# Side-chain swaps in a minibinder against a TNase-like domain-containing protein

The target was a TNase-like domain-containing protein from the Cyanobacteriota/Melainabacteria group.

Target sequence: MKKFLIIVLTMFLNLSAFASERVQVTLSRIYDGDTIEVINEQNVKENIRLIGIDCFETKEIHRAYTQAYKNKMSIEEVTAKGVQQKKALVKLFETNNKKHLYLLRQGKDAYGRTLGIIYLGRLNINQYMLKSGNAMEYVYIKQ

Starting binder sequence: MPDPSKMTPPELREFAAELLRRKREDPSFSTRNSKAGWKLVLAMRAAGLRDAADRFFRRFFLGE

Computed backbone of the complex, before any changes:
């Protein structure tokens, strides 16, 4: 009886460790189309950078002017596109508000943000934003 | 910041040199003054100084 109970408990512990690859989180804030804040499994706010995608800036900051120049856009076109991309992410969360939100962590950037994949139920939102045309592929250009 | 929309082409070139000098002295200057730098780009384009505007943009915004 004792040995059987220990074996069953060990199996449950291993199953729990396997299931913890993705962690359930709660949405706290959407900053833009590729950056959100969640409340994590330790009830702490965590900034998530959606890995593999990039969005236009929503404000006229330095990077927005770089995007305007490189993409042959006005600054108004850049920030309008950024707002549109953010609204698409907001709409995705609103239309799926009864689904659980999961985070798969992939590392940290230099600014302390978690590089991650967000799942809304079974939907990978990083891929959804890319495939729906509401984000661009993030391309590392080695110089 | 002076308004570059009222500057002549020589004044635009001089203002670009001044902004680049300030960036050289303080690398964060262009980040804090991105709107002023962009207004100068637009003013140089409107004055027909497309090559100067491109060179200024690359140096001021891209660090080239």
């Amino acid at each position: 009886m004792k040995k059987f109970l220990i074996i069953v408990l060990t199996m449950f512990l291993n199953l729990s460790a396997f299931a913890s690859e993705r962690v359930q989180v709660t949405l706290s804030r959407i900053y833009d189309g590729d950056t959100i804040e969640v409340i994590n499994e330790q009830n702490v706010k965590e900034n998530i950078r959606l890995i593999g995608i990039d969005c236009f800036e929503t404000k006229e900051i330095h990077r927005a002017y770089t995007q305007a120049y490189k993409n042959k856009m006005s600054i108004e076109e850049v920030t309008a596109k950024g707002v549109q991309q953010k609204k698409a992410l907001v709409k995705l969360f609103e239309t799926n508000n009864k689904k659980h939100l999961y985070l798969l962590r992939q590392g940290k950037d230099a600014y302390g943000r978690t590089l991650g994949i967000i799942y809304l139920g079974r939907l990978n939102i990083n891929q959804y934003m890319l495939k729906s045309g509401n984000a661009m592929e993030y391309v590392y250009i080695k110089q | 910041m002076p308004d570059p929309s009222k500057m002549t082409p020589p004044e635009l070139r001089e203002f670009a040199a001044e902004l680049l000098r300030r960036k050289r002295e303080d690398p964060s200057f262009s980040t804090r003054n991105s709107k002023a730098g962009w207004k100068l780009v637009l003013a140089m384009r409107a004055a027909g100084l497309r090559d100067a505007a491109d060179r200024f943009f690359r140096r001021f915004f891209l660090g080239e």

Every structure and binding outcome described here came from computation, and none was measured.

## K35Y

The binder with K35Y was predicted to fall far short of the starting design. K35, on the binder's second helix, had only grazed target Y65. With tyrosine in its place, the binder could no longer be positioned on the target with confidence.

The swap removed a positive charge and replaced a flexible chain with a bulky ring, either of which may have been costly at the rim of the interface. The faint original contact did not by itself explain so large a loss. K35 was kept.

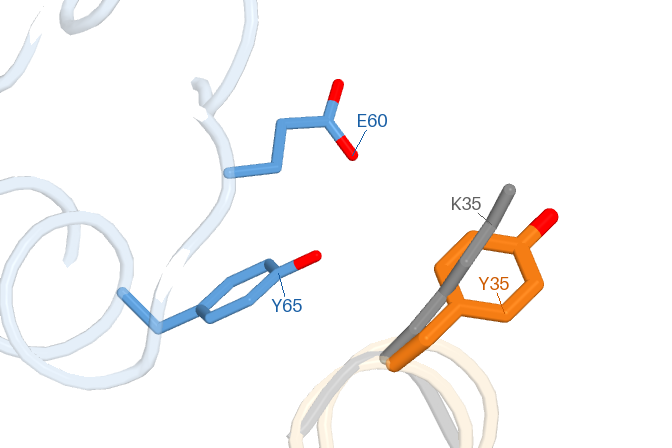
The K35Y mutant laid onto the earlier design's pose, with the old side chain in gray, the new one in orange, and target E60 and Y65 in blue. Only one of the repeated predictions is pictured each time, with dashes for its possible hydrogen bonds; only those that persist from model to model count as bonds in the text.

## R45L

The binder with R45L was expected to bind much less avidly than the starting design, which remained the best design so far. R45 lay farther along the binder's second helix, just within reach of target Y69. The leucine mutant had no reliable modelled placement, so its contacts could not be read. Leucine is shorter than arginine and uncharged, which suggested that reach or charge mattered here.

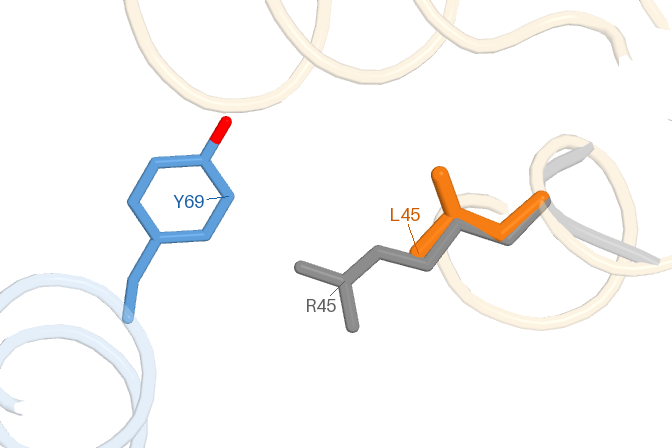
R45L superimposed on the earlier design's pose, beside target Y69.

## R45M

The R45M mutant probably bound far less strongly than the best design so far, according to the prediction. Arginine's glancing contact with target Y69 again gave way to an uncertain complex, and the swap was dropped. Methionine preserves much of arginine's length and flexibility, so a long side chain alone appeared insufficient. The charged, hydrogen-bonding tip may have been what was missing.

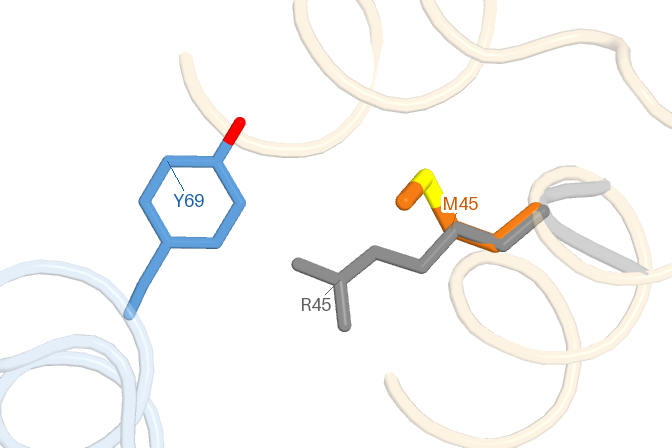
R45M and target Y69, with the mutant laid onto the earlier design's pose.

## F57D

Relative to the best design so far, F57D was predicted to bind far worse. F57, on the binder's third helix, had rested against target Y65 and Y69, whereas the aspartate mutant found no dependable position on the target.

A carboxylate is strongly hydrated, and burying one without a complementary partner is expensive. Placing that charge against two tyrosine rings plausibly accounted for the loss, although the swap also removed an aromatic side chain. It was not carried forward.

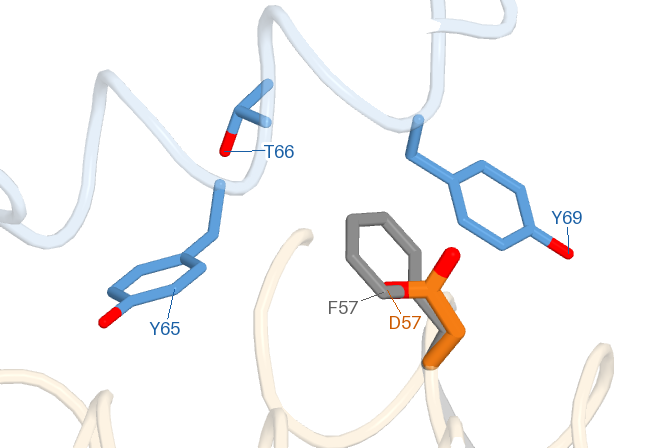
F57D overlaid on the earlier design's pose, near target Y65, T66 and Y69.

## L62S

When L62S was tried, modelled binding dropped below that of the best design so far. L62, on the binder's third helix, had lain against target T66, and with serine there the arrangement of the two proteins became uncertain. Leucine can cover a threonine's methyl group with nonpolar surface, which the short, polar serine was probably unable to do. The leucine stayed.

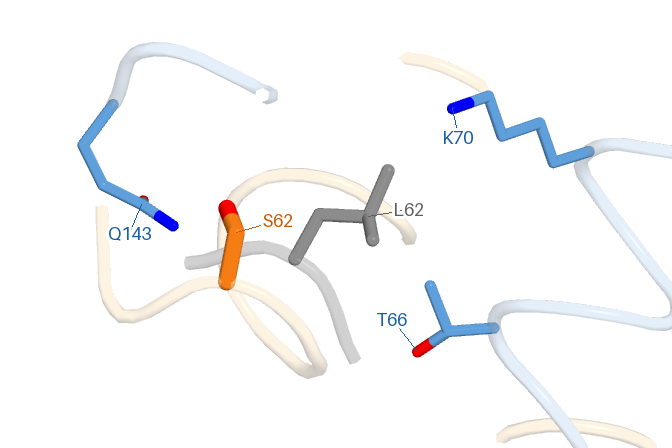
L62S with target T66, K70 and Q143.

## R45I

The binder with R45I underperformed the best design so far by a wide predicted margin. In place of arginine's light touch on target Y69, there was no trustworthy complex to inspect.

Leucine, methionine and isoleucine differ in shape, yet all fared badly. Their shared loss of charge and polarity was the simplest inference, though the contacts did not show why arginine should matter so much. The starting design still stood.

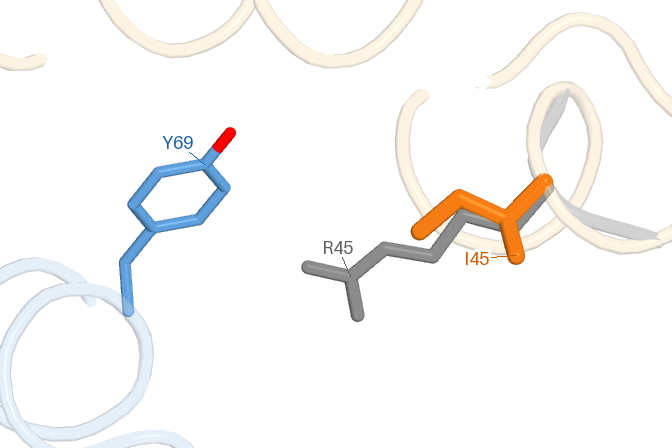
R45I placed on the earlier design's pose, next to target Y69.

## F57A

The binder with F57A was expected to bind more avidly than the best design so far. Alanine gave up the phenylalanine's contact with target Y65 but kept the one with Y69. New contacts appeared elsewhere: binder S34 formed a hydrogen bond to target H62, and binder R58 and L62 both settled against target Y69.

Removing the large ring may have let the two binder helices seat more closely. This also put F57D in perspective: since the ring was dispensable, aspartate's charge was the likelier cause of that loss. F57A was carried forward in the new best design so far.

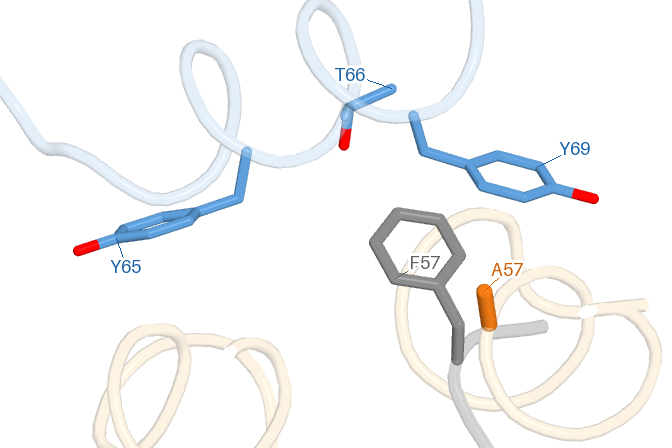
F57A with target Y65, T66 and Y69.

## S34M

The S34M mutant, built on F57A, was computed to bind far less strongly than the best design so far. S34, on the binder's second helix, had been hydrogen-bonded to target H62 and in contact with both H62 and Y65. The methionine mutant could not be placed with any assurance.

The swap removed the serine hydroxyl, and the long, flexible replacement presumably did not fit well enough to make up for it. It was set aside.

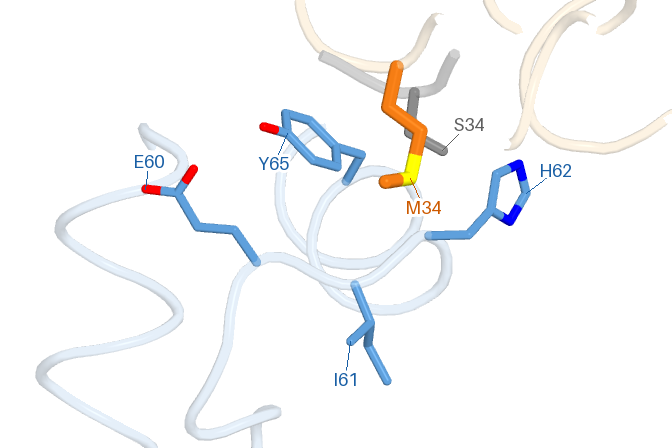
S34M with target E60, I61, H62 and Y65.

## S34L

Relative to the best design so far, S34L was predicted to bind better. Leucine lost the serine's hydrogen bond to target H62, but it stayed against H62 and Y65 and also reached I61, in the adjoining target loop. Meanwhile, binder T31 gained a hydrogen bond to target H62.

The serine's bond was therefore replaceable. Methionine is also hydrophobic, so leucine's advantage probably lay in its shape, with a forked tip able to meet target I61 while leaving H62 accessible to another partner. S34L joined F57A in the best design so far.

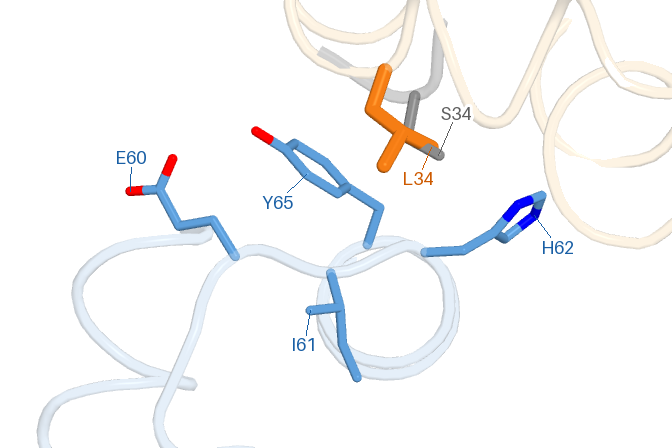
S34L beside target E60, I61, H62 and Y65.

## L34I

With L34I, modelled binding fell sharply from that of the best design so far. Binder L34 had touched target I61, H62 and Y65, but its isomer left the binding arrangement unresolved.

Isoleucine has the same volume as leucine and branches one carbon nearer the backbone. That shift may have crowded the binder's helix or put bulk where the target could not accept it. Leucine was retained.

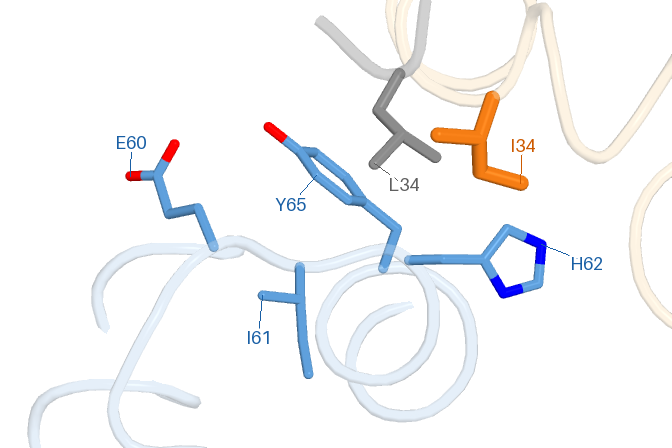
L34I near target E60, I61, H62 and Y65.

## L34A

The binder with L34A was predicted to lag far behind the best design so far. Alanine still touched target H62 and Y65 but no longer reached I61. Although binder K35 came to rest against target Y65, target H62 lost its hydrogen bonds to binder T31 and to the backbone of binder F61.

Shortening one side chain thus altered contacts on two binder helices. Leucine seemed both to fill space beside target I61 and to hold the binder where those hydrogen bonds could form. The swap was discarded.

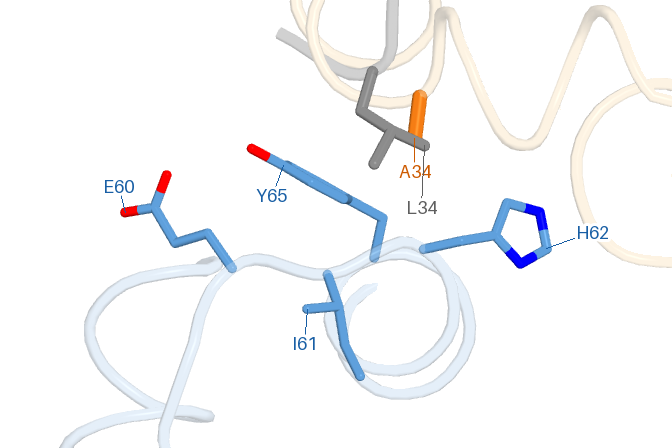
L34A with target E60, I61, H62 and Y65.

## D54L

The binder with D54L was expected to hold the target much less avidly than the best design so far. D54, on the binder's third helix, only brushed target Y69 in that design, though it had formed a hydrogen bond to Y69 in the starting complex. No convincing placement emerged for the mutant.

Aspartate can accept a hydrogen bond from a tyrosine hydroxyl, and a leucine side chain cannot. Losing that option, or the charge itself, may have mattered, but the slight contact left the cause uncertain. D54 was kept.

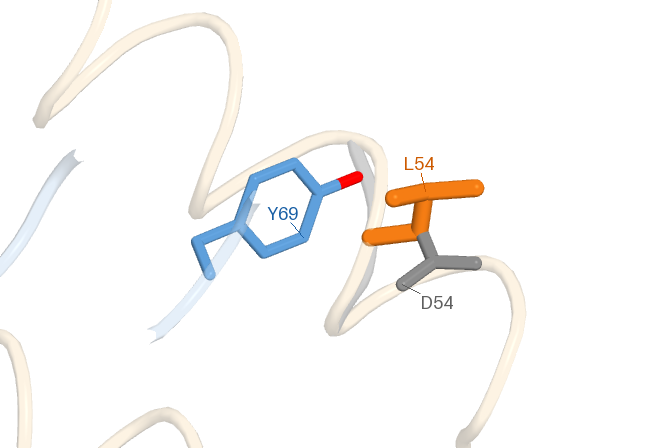
D54L laid onto the earlier design's pose, beside target Y69.

## L34F

The L34F mutant probably bound much less strongly than the best design so far, as modelled. Leucine's fit against target I61, H62 and Y65 was replaced by a poorly defined complex. Phenylalanine offered more hydrophobic surface, but its broad, rigid ring may have been too large for the space among those residues. The best design so far was unchanged.

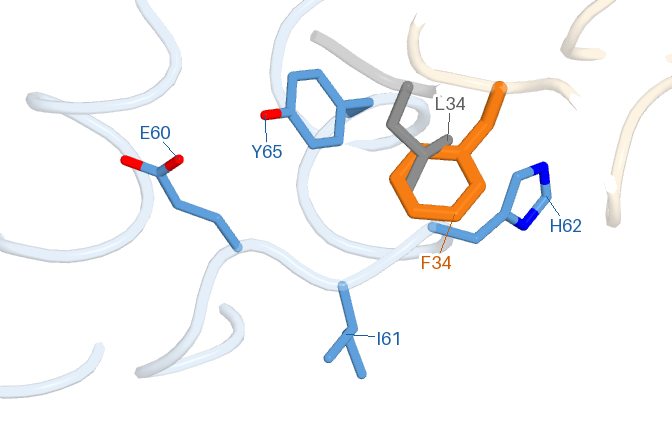
L34F alongside target E60, I61, H62 and Y65.

## F61D

Relative to the best design so far, F61D was computed to bind far worse. F61, on the binder's third helix, had leaned on target Y65 and made a backbone hydrogen bond to target H62. The mutant's position on the target was too doubtful to assign contacts.

Aspartate could in principle make the same backbone bond, so the side chain was the likelier cause. The swap removed a ring that may have steadied that bond, and it brought a charge to an aromatic surface. F61 stayed.

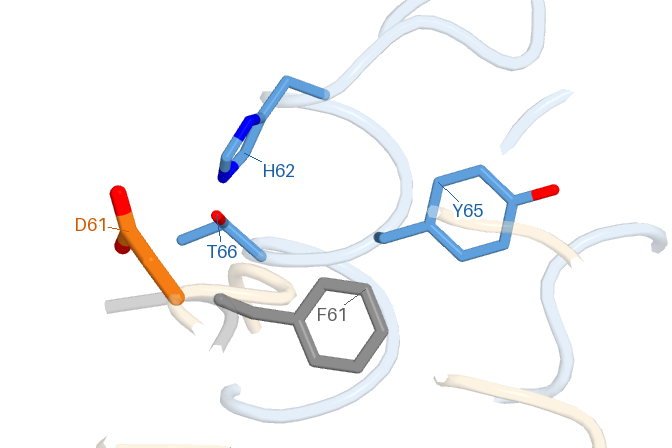
F61D superimposed on the earlier design's pose, with target H62, Y65 and T66.

## L34V

When L34V was tried, predicted binding dropped far below that of the best design so far. The mutant gave no reliable complex to compare with leucine's contacts at target I61, H62 and Y65. Valine is shorter than leucine and, like isoleucine, branches next to the backbone, so it may have combined poor reach with an awkward shape. Leucine again remained.

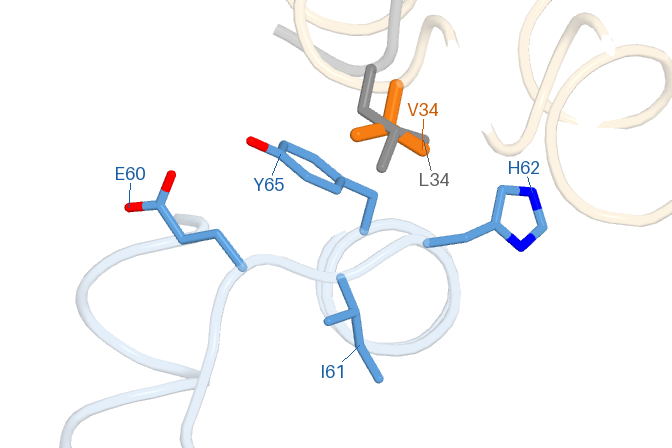
L34V next to target E60, I61, H62 and Y65.

## V41F

The binder with V41F was predicted to outbind the best design so far. V41, on the binder's second helix, had made no consistent contact with the target, whereas phenylalanine reached target Y69.

The larger ring probably filled unused space beside a tyrosine that the binder's third helix already contacted. Phenylalanine had been unfavorable at binder position 34 and dispensable at 57, so its value seemed to depend on the room available. V41F was carried forward with S34L and F57A.

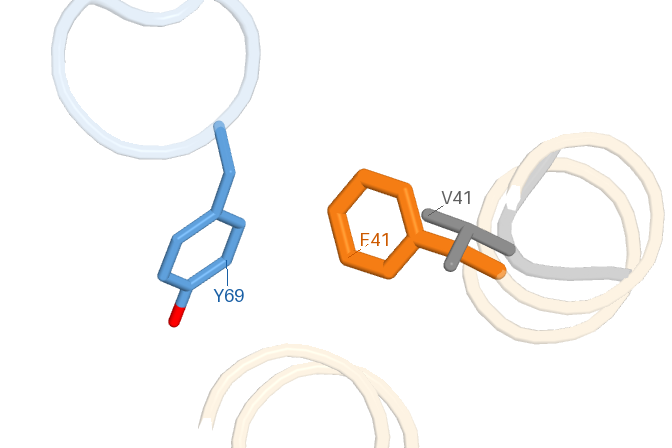
V41F with target Y69.

## K6H

The binder with K6H was expected to bind about as avidly as the best design so far. Position 6 lay in a loop near the binder's N terminus, and neither lysine nor histidine made lasting contact with the target. Little change was consistent with that location, and the swap was not adopted.

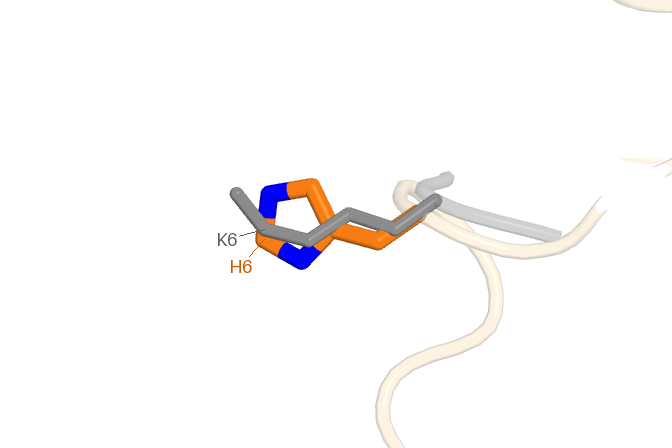
K6H, with no target residue close enough to be drawn.

## S34L, V41F and F57A together

The best design overall carried S34L, V41F and F57A. It was predicted to bind far better than the starting design, and its interface was modelled with confidence.

Final binder sequence: MPDPSKMTPPELREFAAELLRRKREDPSFSTRNLKAGWKLFLAMRAAGLRDAADRFARRFFLGE

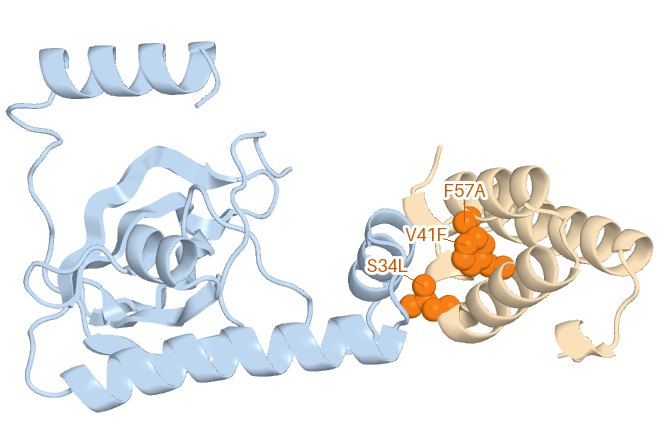
The whole final complex, with the target in pale blue, the binder in pale orange, and the side chains changed by S34L, V41F and F57A as orange spheres.

## What the predictions favored against this target

The predictions favored a binder whose second and third helices covered target Y65 and Y69 with largely nonpolar side chains. Binder L34, W38 and F61 lay against target Y65, with W38 also touching target A68. Target Y69 was surrounded by binder W38, F41, D54, A57, R58 and L62, and L62 extended to target T66 and K70. Hydrogen bonds flanked this patch, from binder T31 and the F61 backbone to target H62, and from binder D54 to target Y69. Binder T31, W38 and R58 were never swapped, so their roles rested on modelled contacts alone.

Size and shape appeared to count as much as hydrophobicity. Binder position 34 favored leucine over serine, alanine, valine, isoleucine, methionine and phenylalanine. Position 41 favored a ring large enough to reach target Y69, while position 57 favored a small, uncharged side chain.

The predictions argued against aspartate at binder positions 57 and 61, and against shrinking L62 to serine. They also disfavored replacing the binder's charged K35, R45 and D54 with the aromatic or aliphatic residues tried, even where the original contact looked slight. The favored binder had a closely fitted nonpolar center, offered hydrogen bonds to target H62 and Y69, and kept its charged residues at the rim.